Side-chain swaps in a minibinder for prephenate dehydrogenase

The target is prephenate dehydrogenase from Alteromonadales, modelled with this sequence: MSKESVLKLLQENVKIIYHQAVDADKVLAHLHNKKENSFTHIFKEQSAFKNHSSTFLPYVEELAADLQAIQTEDDTQYKRLLPSIIVKIELLFKTLNAFKTQIKD

The starting design is a 94-residue minibinder: PSEEESERLYERIQELLTRSLELHDENIRLLAAHSPENPAGAAEAAEGDPAIAGEAEGQYRRMTPEEKREVQRRHREIQELLAEIIRLLRELDQ

A model of the two together, with the target as the first chain:
Amino acid sequence: MSKESVLKLLQENVKIIYHQAVDADKVLAHLHNKKENSFTHIFKEQSAFKNHSSTFLPYVEELAADLQAIQTEDDTQYKRLLPSIIVKIELLFKTLNAFKTQIKD
Amino acid sequence: PSEEESERLYERIQELLTRSLELHDENIRLLAAHSPENPAGAAEAAEGDPAIAGEAEGQYRRMTPEEKREVQRRHREIQELLAEIIRLLRELDQ
Repeated sequence: MSKESVLKLLQENVKIIYHQAVDADKVLAHLHNKKENSFTHIFKEQSAFKNHSSTFLPYVEELAADLQAIQTEDDTQYKRLLPSIIVKIELLFKTLNAFKTQIKD
Repeated sequence: PSEEESERLYERIQELLTRSLELHDENIRLLAAHSPENPAGAAEAAEGDPAIAGEAEGQYRRMTPEEKREVQRRHREIQELLAEIIRLLRELDQ
């Protein structure tokens, strides 16, 4: 009951983050065409993720896969895995916002 | 933690996630009001500024200063809500 509600809310959060990541990756691709690679450092702190990338989308895909996998787990595994999903959401959203602030300047 | 304590903490997490989505939805509605389908939005993208390459970035740039401040305030609140959820989850692990 509360588990299904939490997972549904997380799915909606990840959907929003996915759209933000797609938009941010378009901006990153455009910036790379200007021979400036000044933003790779914003991905250094993605230690919660297994992936290592200089773009946002691979991280969102890992997060989405984790969320898909947890839906078929029992309550014990759900409680064990949920913290890592929330940490990944928080870290990715923080990185997206930091990137957005930097390109504004 | 007792079964009752755990249930209360998960209910609180659900409340915080719901609030985060409400803040996201407010920002999405504000972005939609500045749709790139409008010729004014297309003109801004045509200037070749790499920051305009993204659709949402173009929508954000068309906002008033007050609207931009609200978007950033909501982003900070969402980050705070997510940090609180992480804190609650660590309590559950004890």

Every structure and outcome here comes from computational prediction, and none has been confirmed by experiment.

What does P50N do to the binder loop where Pro50 rests against the target's Lys34? The swap is predicted to be neutral, so the starting design remains the running best. Asn50 finds no lasting partner on the target, which suggests that the proline's contact contributes little.

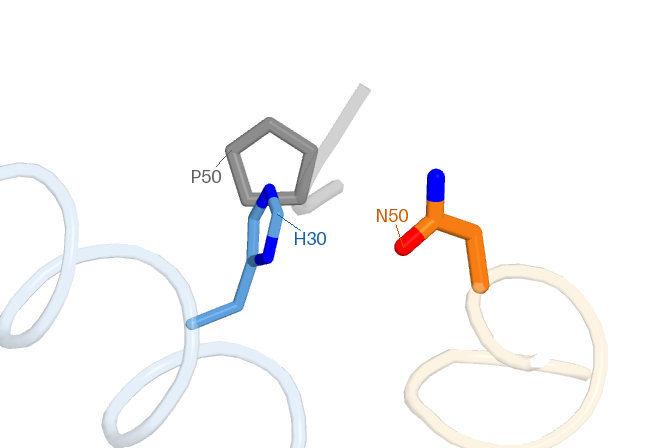
P50N near target His30, with the old binder laid onto the new pose; close-ups show the old side chain in gray, the new one in orange and target residues in blue. Throughout, dashed lines are the polar contacts of just the one model drawn; the discussion ignores those that don't recur across predictions.

Does it matter where a side chain branches? I86L alters the binder's Ile86, which lies in helix 4 against the target's Ile86, Val87 and Glu90. The variant ranks higher and becomes the running best. Leu86 keeps the first two partners and trades Glu90 for the target's Pro83, so its shape may suit this nonpolar patch better. Contacts also shift elsewhere: the binder's Leu17 reaches target Val6 and its Tyr60 reaches target Thr101, while some backbone hydrogen bonds to target Asp23 disappear.

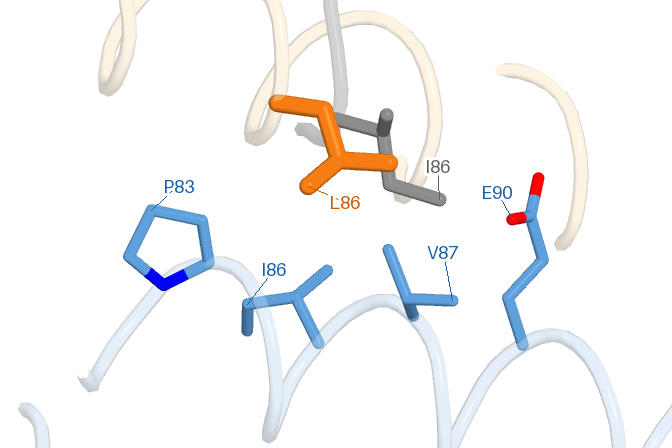
I86L with target Pro83, Ile86, Val87 and Glu90.

What happens when H24F and E57D come together? The binder's His24, in helix 1, touches target Ile16 and Phe93, while its Glu57, in helix 3, lies against target Val27 and Ile103, near the like charge of Asp23. The pair ranks far lower and is dropped. No reliable pose emerges. Losing histidine's polar ring or shortening the acidic side chain could be responsible, and this step cannot separate them.

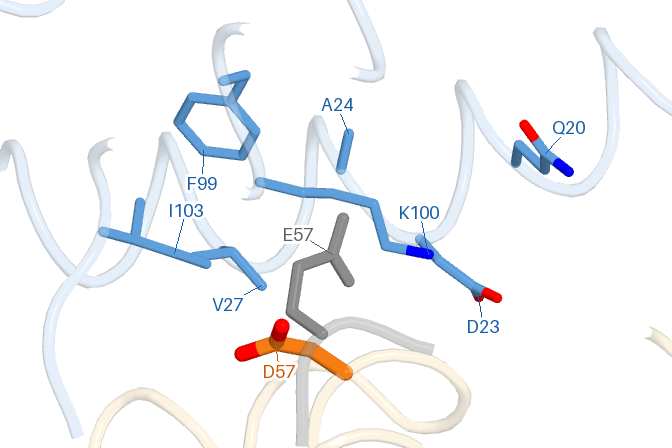
E57D among target residues including Asp23, Val27 and Ile103.

How does the design respond to A56I with L82Q? Ala56, in the binder's helix 3, hydrogen-bonds through its backbone to target Asp23, and Leu82, in helix 4, nestles against target Ile86, Ile89 and Glu90. The result is a large predicted loss, and neither swap is kept. The binder's placement becomes uncertain. A polar amide may be costly among nonpolar neighbours, or isoleucine may crowd the backbone bond.

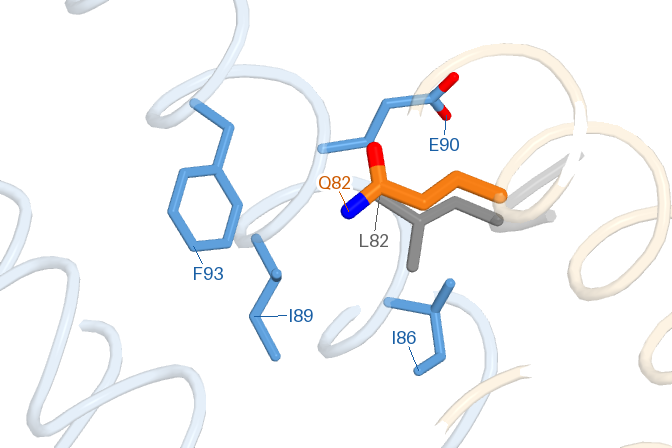
L82Q with target Ile86, Ile89, Glu90 and Phe93.

What about adding two positive charges, with L21K and Q79R? The binder's Leu21 lies along target Glu12 and Asn13, and its Gln79 hydrogen-bonds to the backbone of target Glu90. This variant ranks far lower and is set aside. With no dependable pose, the cause stays open, but putting positive side chains near the target's glutamates is evidently not enough to help.

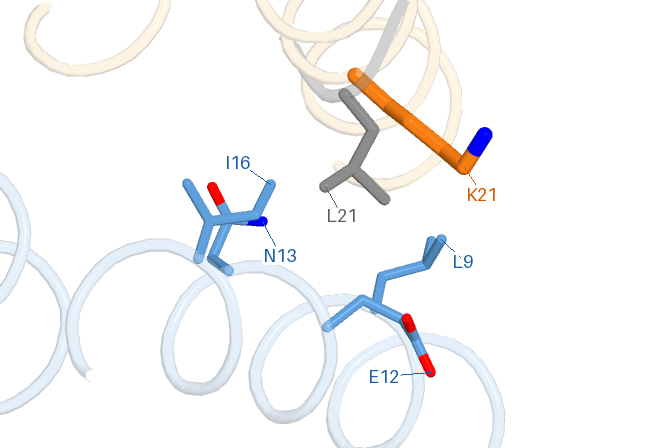
L21K, laid onto the earlier design's pose, with target Leu9, Glu12, Asn13 and Ile16.

What follows from D49E and L89Q? Asp49 sits in a binder loop without a consistent partner, while Leu89, in helix 4, touches the target's Leu82 and Pro83. The combination is predicted to be neutral and is not carried forward. Glu49 is likewise unengaged, and Gln89 keeps both of leucine's neighbours, so position 89 seems not to require a large hydrophobic group.

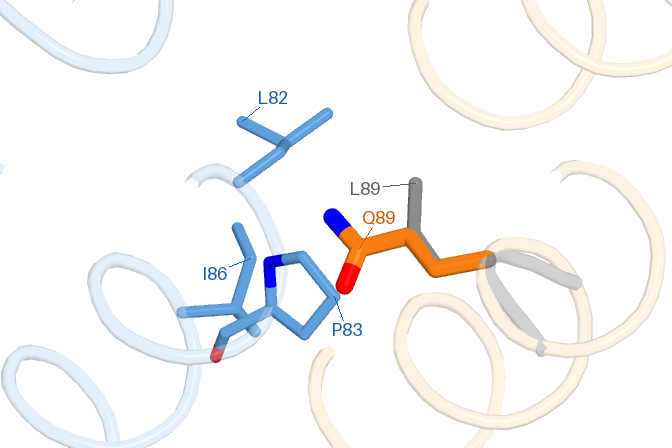
L89Q with target Leu82, Pro83 and Ile86.

How does an acid compare with an aromatic ring in Y60E? Tyr60, in the binder's helix 3, leans on target Lys100 and Thr101. The swap is predicted to be strongly deleterious, so tyrosine stays. Glu60 leaves those partners and forms a salt bridge with target Lys104. An exposed charge pair, competing with water, probably cannot replace the broad packing surface of the ring.

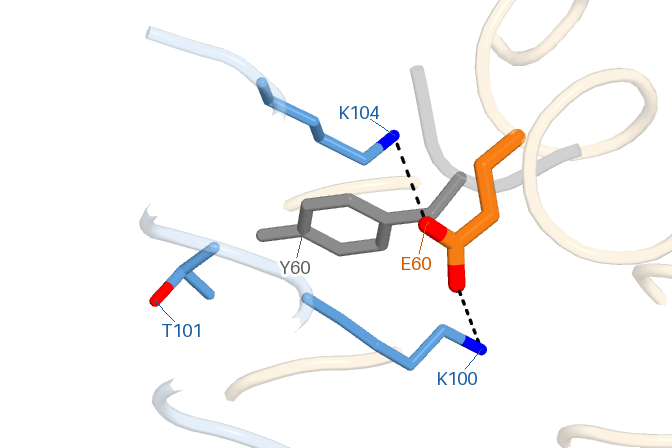
Y60E with target Lys100, Thr101 and Lys104.

What does exchanging one ring for another do in H75F? The binder's His75, in helix 4, meets target Phe93 and Asn97. The variant ranks about level, leaving the running best unchanged. Phe75 keeps both contacts and adds target Lys94, but the binder's Gln79 loses its hydrogen bond and its Leu82 loses touch with target Ile89. These changes may simply cancel.

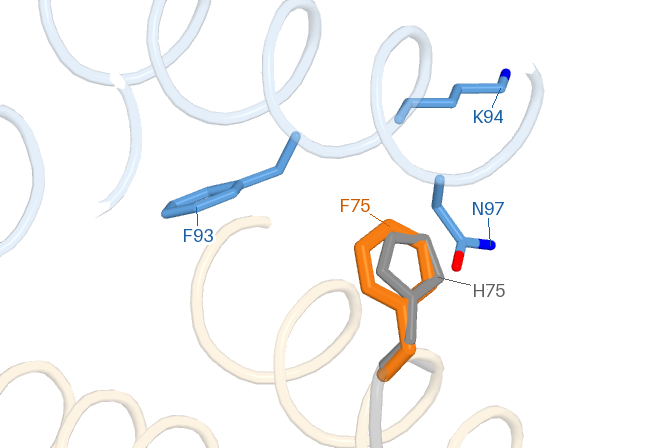
H75F with target Phe93, Lys94 and Asn97.

Does extra bulk near the start of helix 1 matter? E7W replaces the binder's Glu7, which only grazes target Met1 and Ser2. The prediction is neutral, and the swap is left behind. Trp7 merely brushes Ser2, so the large ring apparently finds no pocket to fill at this edge of the interface.

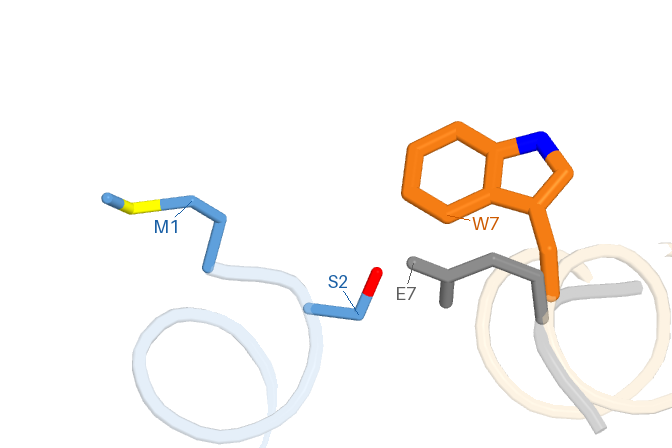
E7W with target Met1 and Ser2.

What comes of A56R, given that the backbone of the binder's Ala56 hydrogen-bonds to target Asp23? It brings a large predicted loss, and alanine is retained. Arg56 makes a salt bridge with Asp23 and touches target His19, but the backbone bond is gone. Farther away, the binder's Tyr10 loses target Ser2 and Tyr78. Accommodating the long side chain may shift the whole binder, and a need for a small residue here would also fit the earlier result involving A56I.

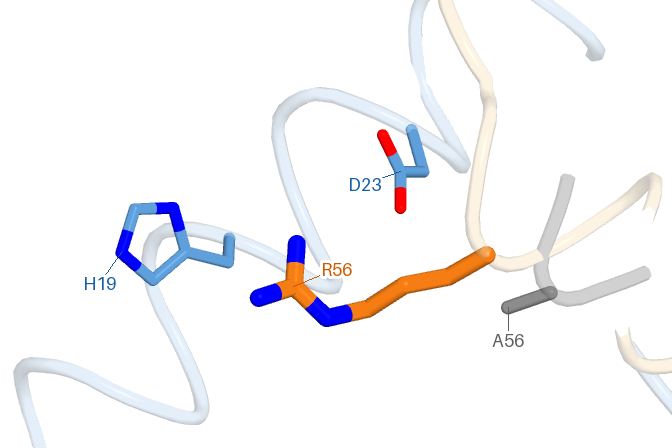
A56R with target His19 and Asp23.

How does an aromatic side chain fare in the middle of helix 1? L17Y changes the binder's Leu17, which sits among target Val6, Leu9 and Leu10. The variant ranks far lower and is discarded. It cannot be placed on the target with confidence. A likely explanation is that this nonpolar patch fits leucine closely and has no room for a larger ring tipped with a hydroxyl.

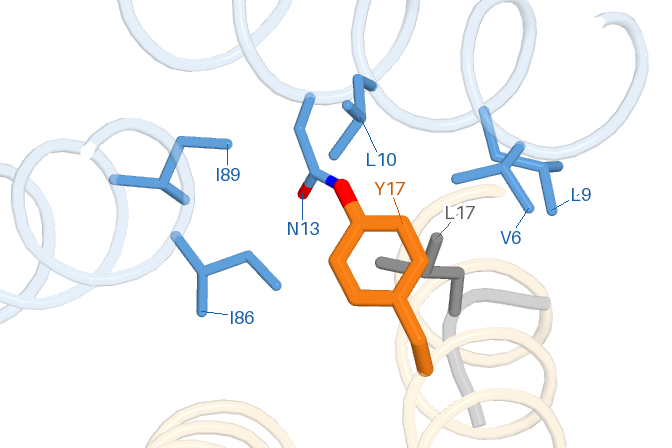
L17Y among target residues including Val6, Leu9 and Leu10.

What does H24V do where the binder's His24 meets two hydrophobic target residues, Ile16 and Phe93? It is predicted to be strongly deleterious and is not adopted. Val24 still touches both, so those contacts alone do not explain the drop. Elsewhere, the binder's Glu57 and Arg61 lose target Val27 and Asp105 respectively, hinting that the smaller side chain changes how the binder sits.

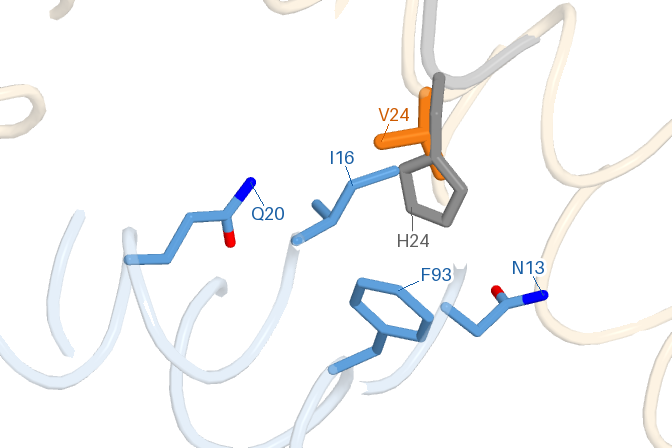
H24V with target Asn13, Ile16, Gln20 and Phe93.

And what of H24L, which offers target Ile16 and Phe93 a longer aliphatic side chain than valine? This too ranks far below the running best, so His24 remains. There is no trustworthy pose to inspect. With valine and leucine each losing alone, and phenylalanine losing in a pair, the site seems to favor histidine's combination of flat shape and polarity.

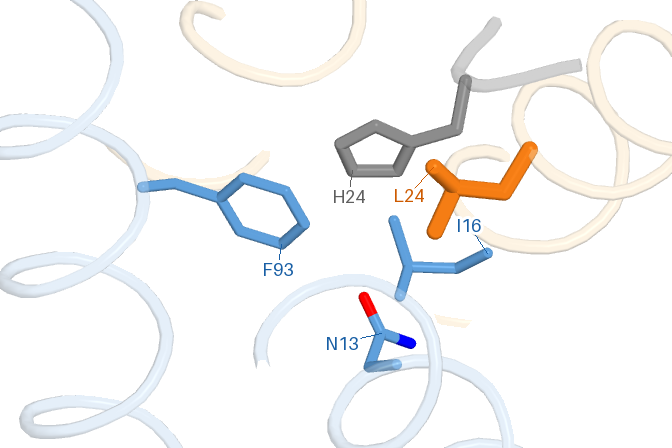
H24L with target Asn13, Ile16 and Phe93.

What is the effect of trimming a side chain with Q14A? Gln14, in the binder's helix 1, presses against target Ser5 and Leu9. The swap is predicted to be beneficial and joins I86L in the running best. Ala14 only skims target Ser5, Val6 and Leu9, while in the distant loop the binder's Asp49 gains a hydrogen bond to target His30 and a salt bridge with Lys34. Alanine favors helices, and its small size may let the binder settle more comfortably.

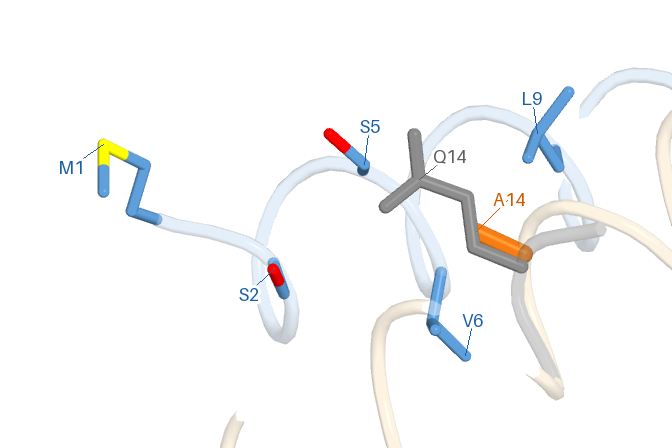
Q14A among target residues including Ser5, Val6 and Leu9.

What happens when E55L removes a charge from the binder's loop? Glu55 touches target Val27 and Asp23, placing two acids close together. The swap is predicted to be neutral and is not kept. Leu55 makes a backbone hydrogen bond to Asp23 and contacts target Ala24, Phe99, Lys100 and Ile103. These look helpful, so the contacts leave the unchanged ranking unexplained.

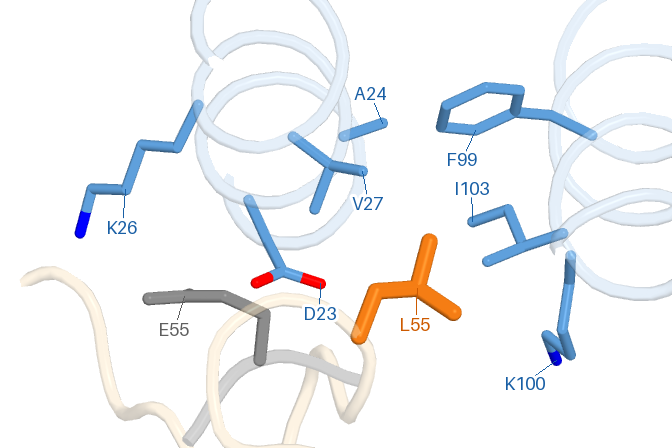
E55L among target residues including Asp23, Ala24, Phe99 and Ile103.

Where do L17E and D93H take the design? The binder's Leu17 is tucked against target Val6, Leu9 and Leu10, whereas its Asp93, at the end of helix 4, hardly reaches target Lys79. The pair is a large predicted loss and is dropped. No convincing complex is predicted. Burying a charge at position 17 is the likelier cause, though the second swap cannot be excluded.

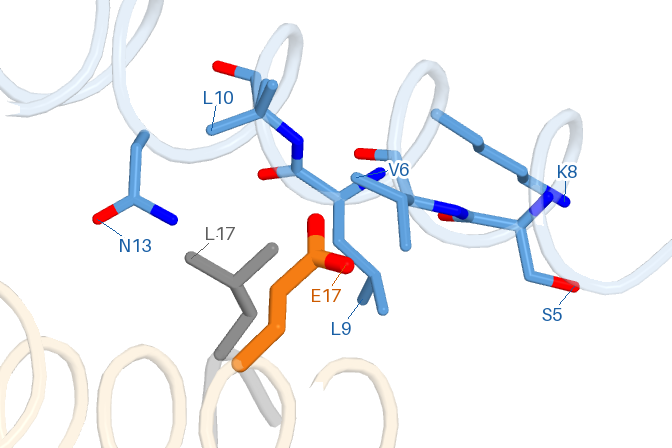
L17E, laid onto the earlier design's pose, near target Val6, Leu9 and Leu10.

How about the opposite charge, L17R, together with D49L? The binder's Leu17 has the same nonpolar partners, and its Asp49 now bonds with target His30 and Lys34. The variant ranks far lower, and the running best stands. Again the pose is unresolved. Arginine probably suits the nonpolar patch poorly, and leucine cannot make aspartate's polar bonds, so either swap could contribute.

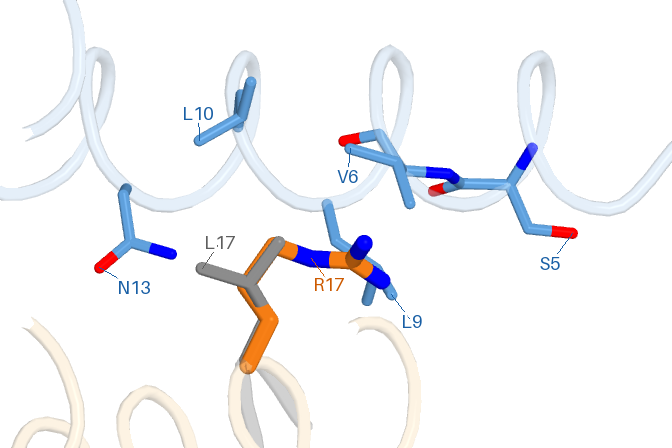
L17R, laid onto the earlier design's pose, near target Val6, Leu9 and Leu10.

What do two smaller side chains, E55T and L89A, bring? The binder's Glu55 lies by target Asp23 and Val27, and its Leu89 by target Leu82 and Pro83. This step is a predicted gain, and both swaps enter the running best. Thr55 and Ala89 keep those partners, while the binder's Ser6 gains a hydrogen bond to target Lys79 and its Arg90 reaches Pro83. Threonine removes a like-charge pairing and alanine may let helix 4 sit closer, but neither can be credited alone, especially as removing the charge with E55L is neutral.

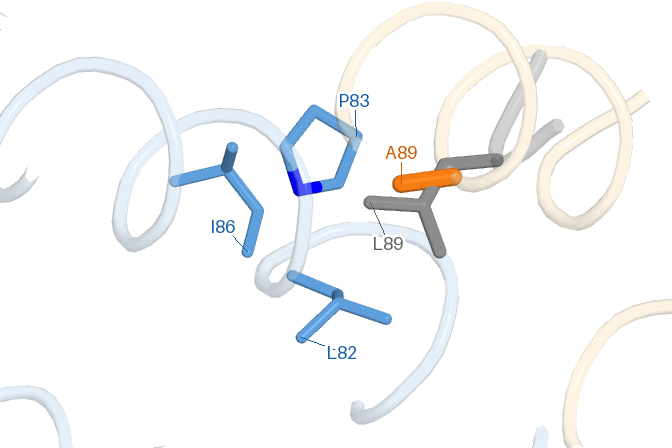
L89A with target Leu82, Pro83 and Ile86.

The best design of the series carries Q14A, E55T, I86L and L89A, has a confidently predicted interface and ranks far higher than the start: PSEEESERLYERIAELLTRSLELHDENIRLLAAHSPENPAGAAEAAEGDPAIAGTAEGQYRRMTPEEKREVQRRHREIQELLAEILRLARELDQ

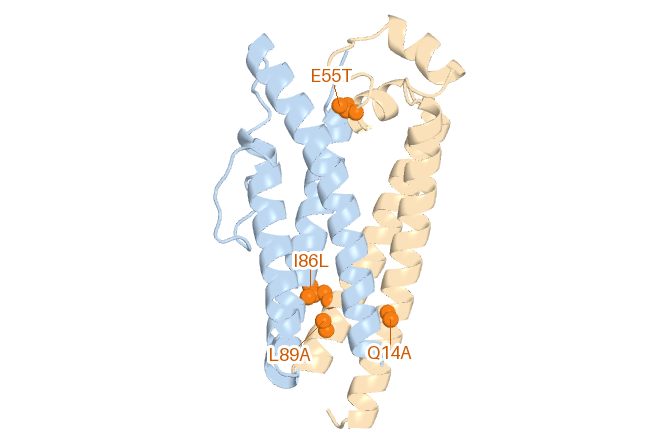
The whole final complex, with the target in pale blue, the binder in pale orange and side chains that differ from the start as orange spheres.

For this target, the predictions favor closely fitted packing from two binder helices. In helix 1, that means leucine at 17 against target Val6, Leu9 and Leu10, histidine at 24 against target Ile16 and Phe93, and a small residue at 14. In helix 4, leucine is preferred to isoleucine at 86, beside target Pro83 and Val87. The binder's Leu21, Gln79 and Leu82 also look worth keeping, although that evidence comes only from paired swaps.

Between these helices, the predictions favor alanine at binder position 56, with its backbone bonded to target Asp23, and tyrosine at 60 against target Lys100 and Thr101. Binder positions 7, 50, 55, 75 and 89 are more forgiving, with threonine at 55 and alanine at 89 favored together. The swaps to avoid are those that put bulk or charge at 17, a purely hydrophobic side chain at 24, or a large one at 56, and those that give up ring packing or a backbone hydrogen bond in exchange for a salt bridge.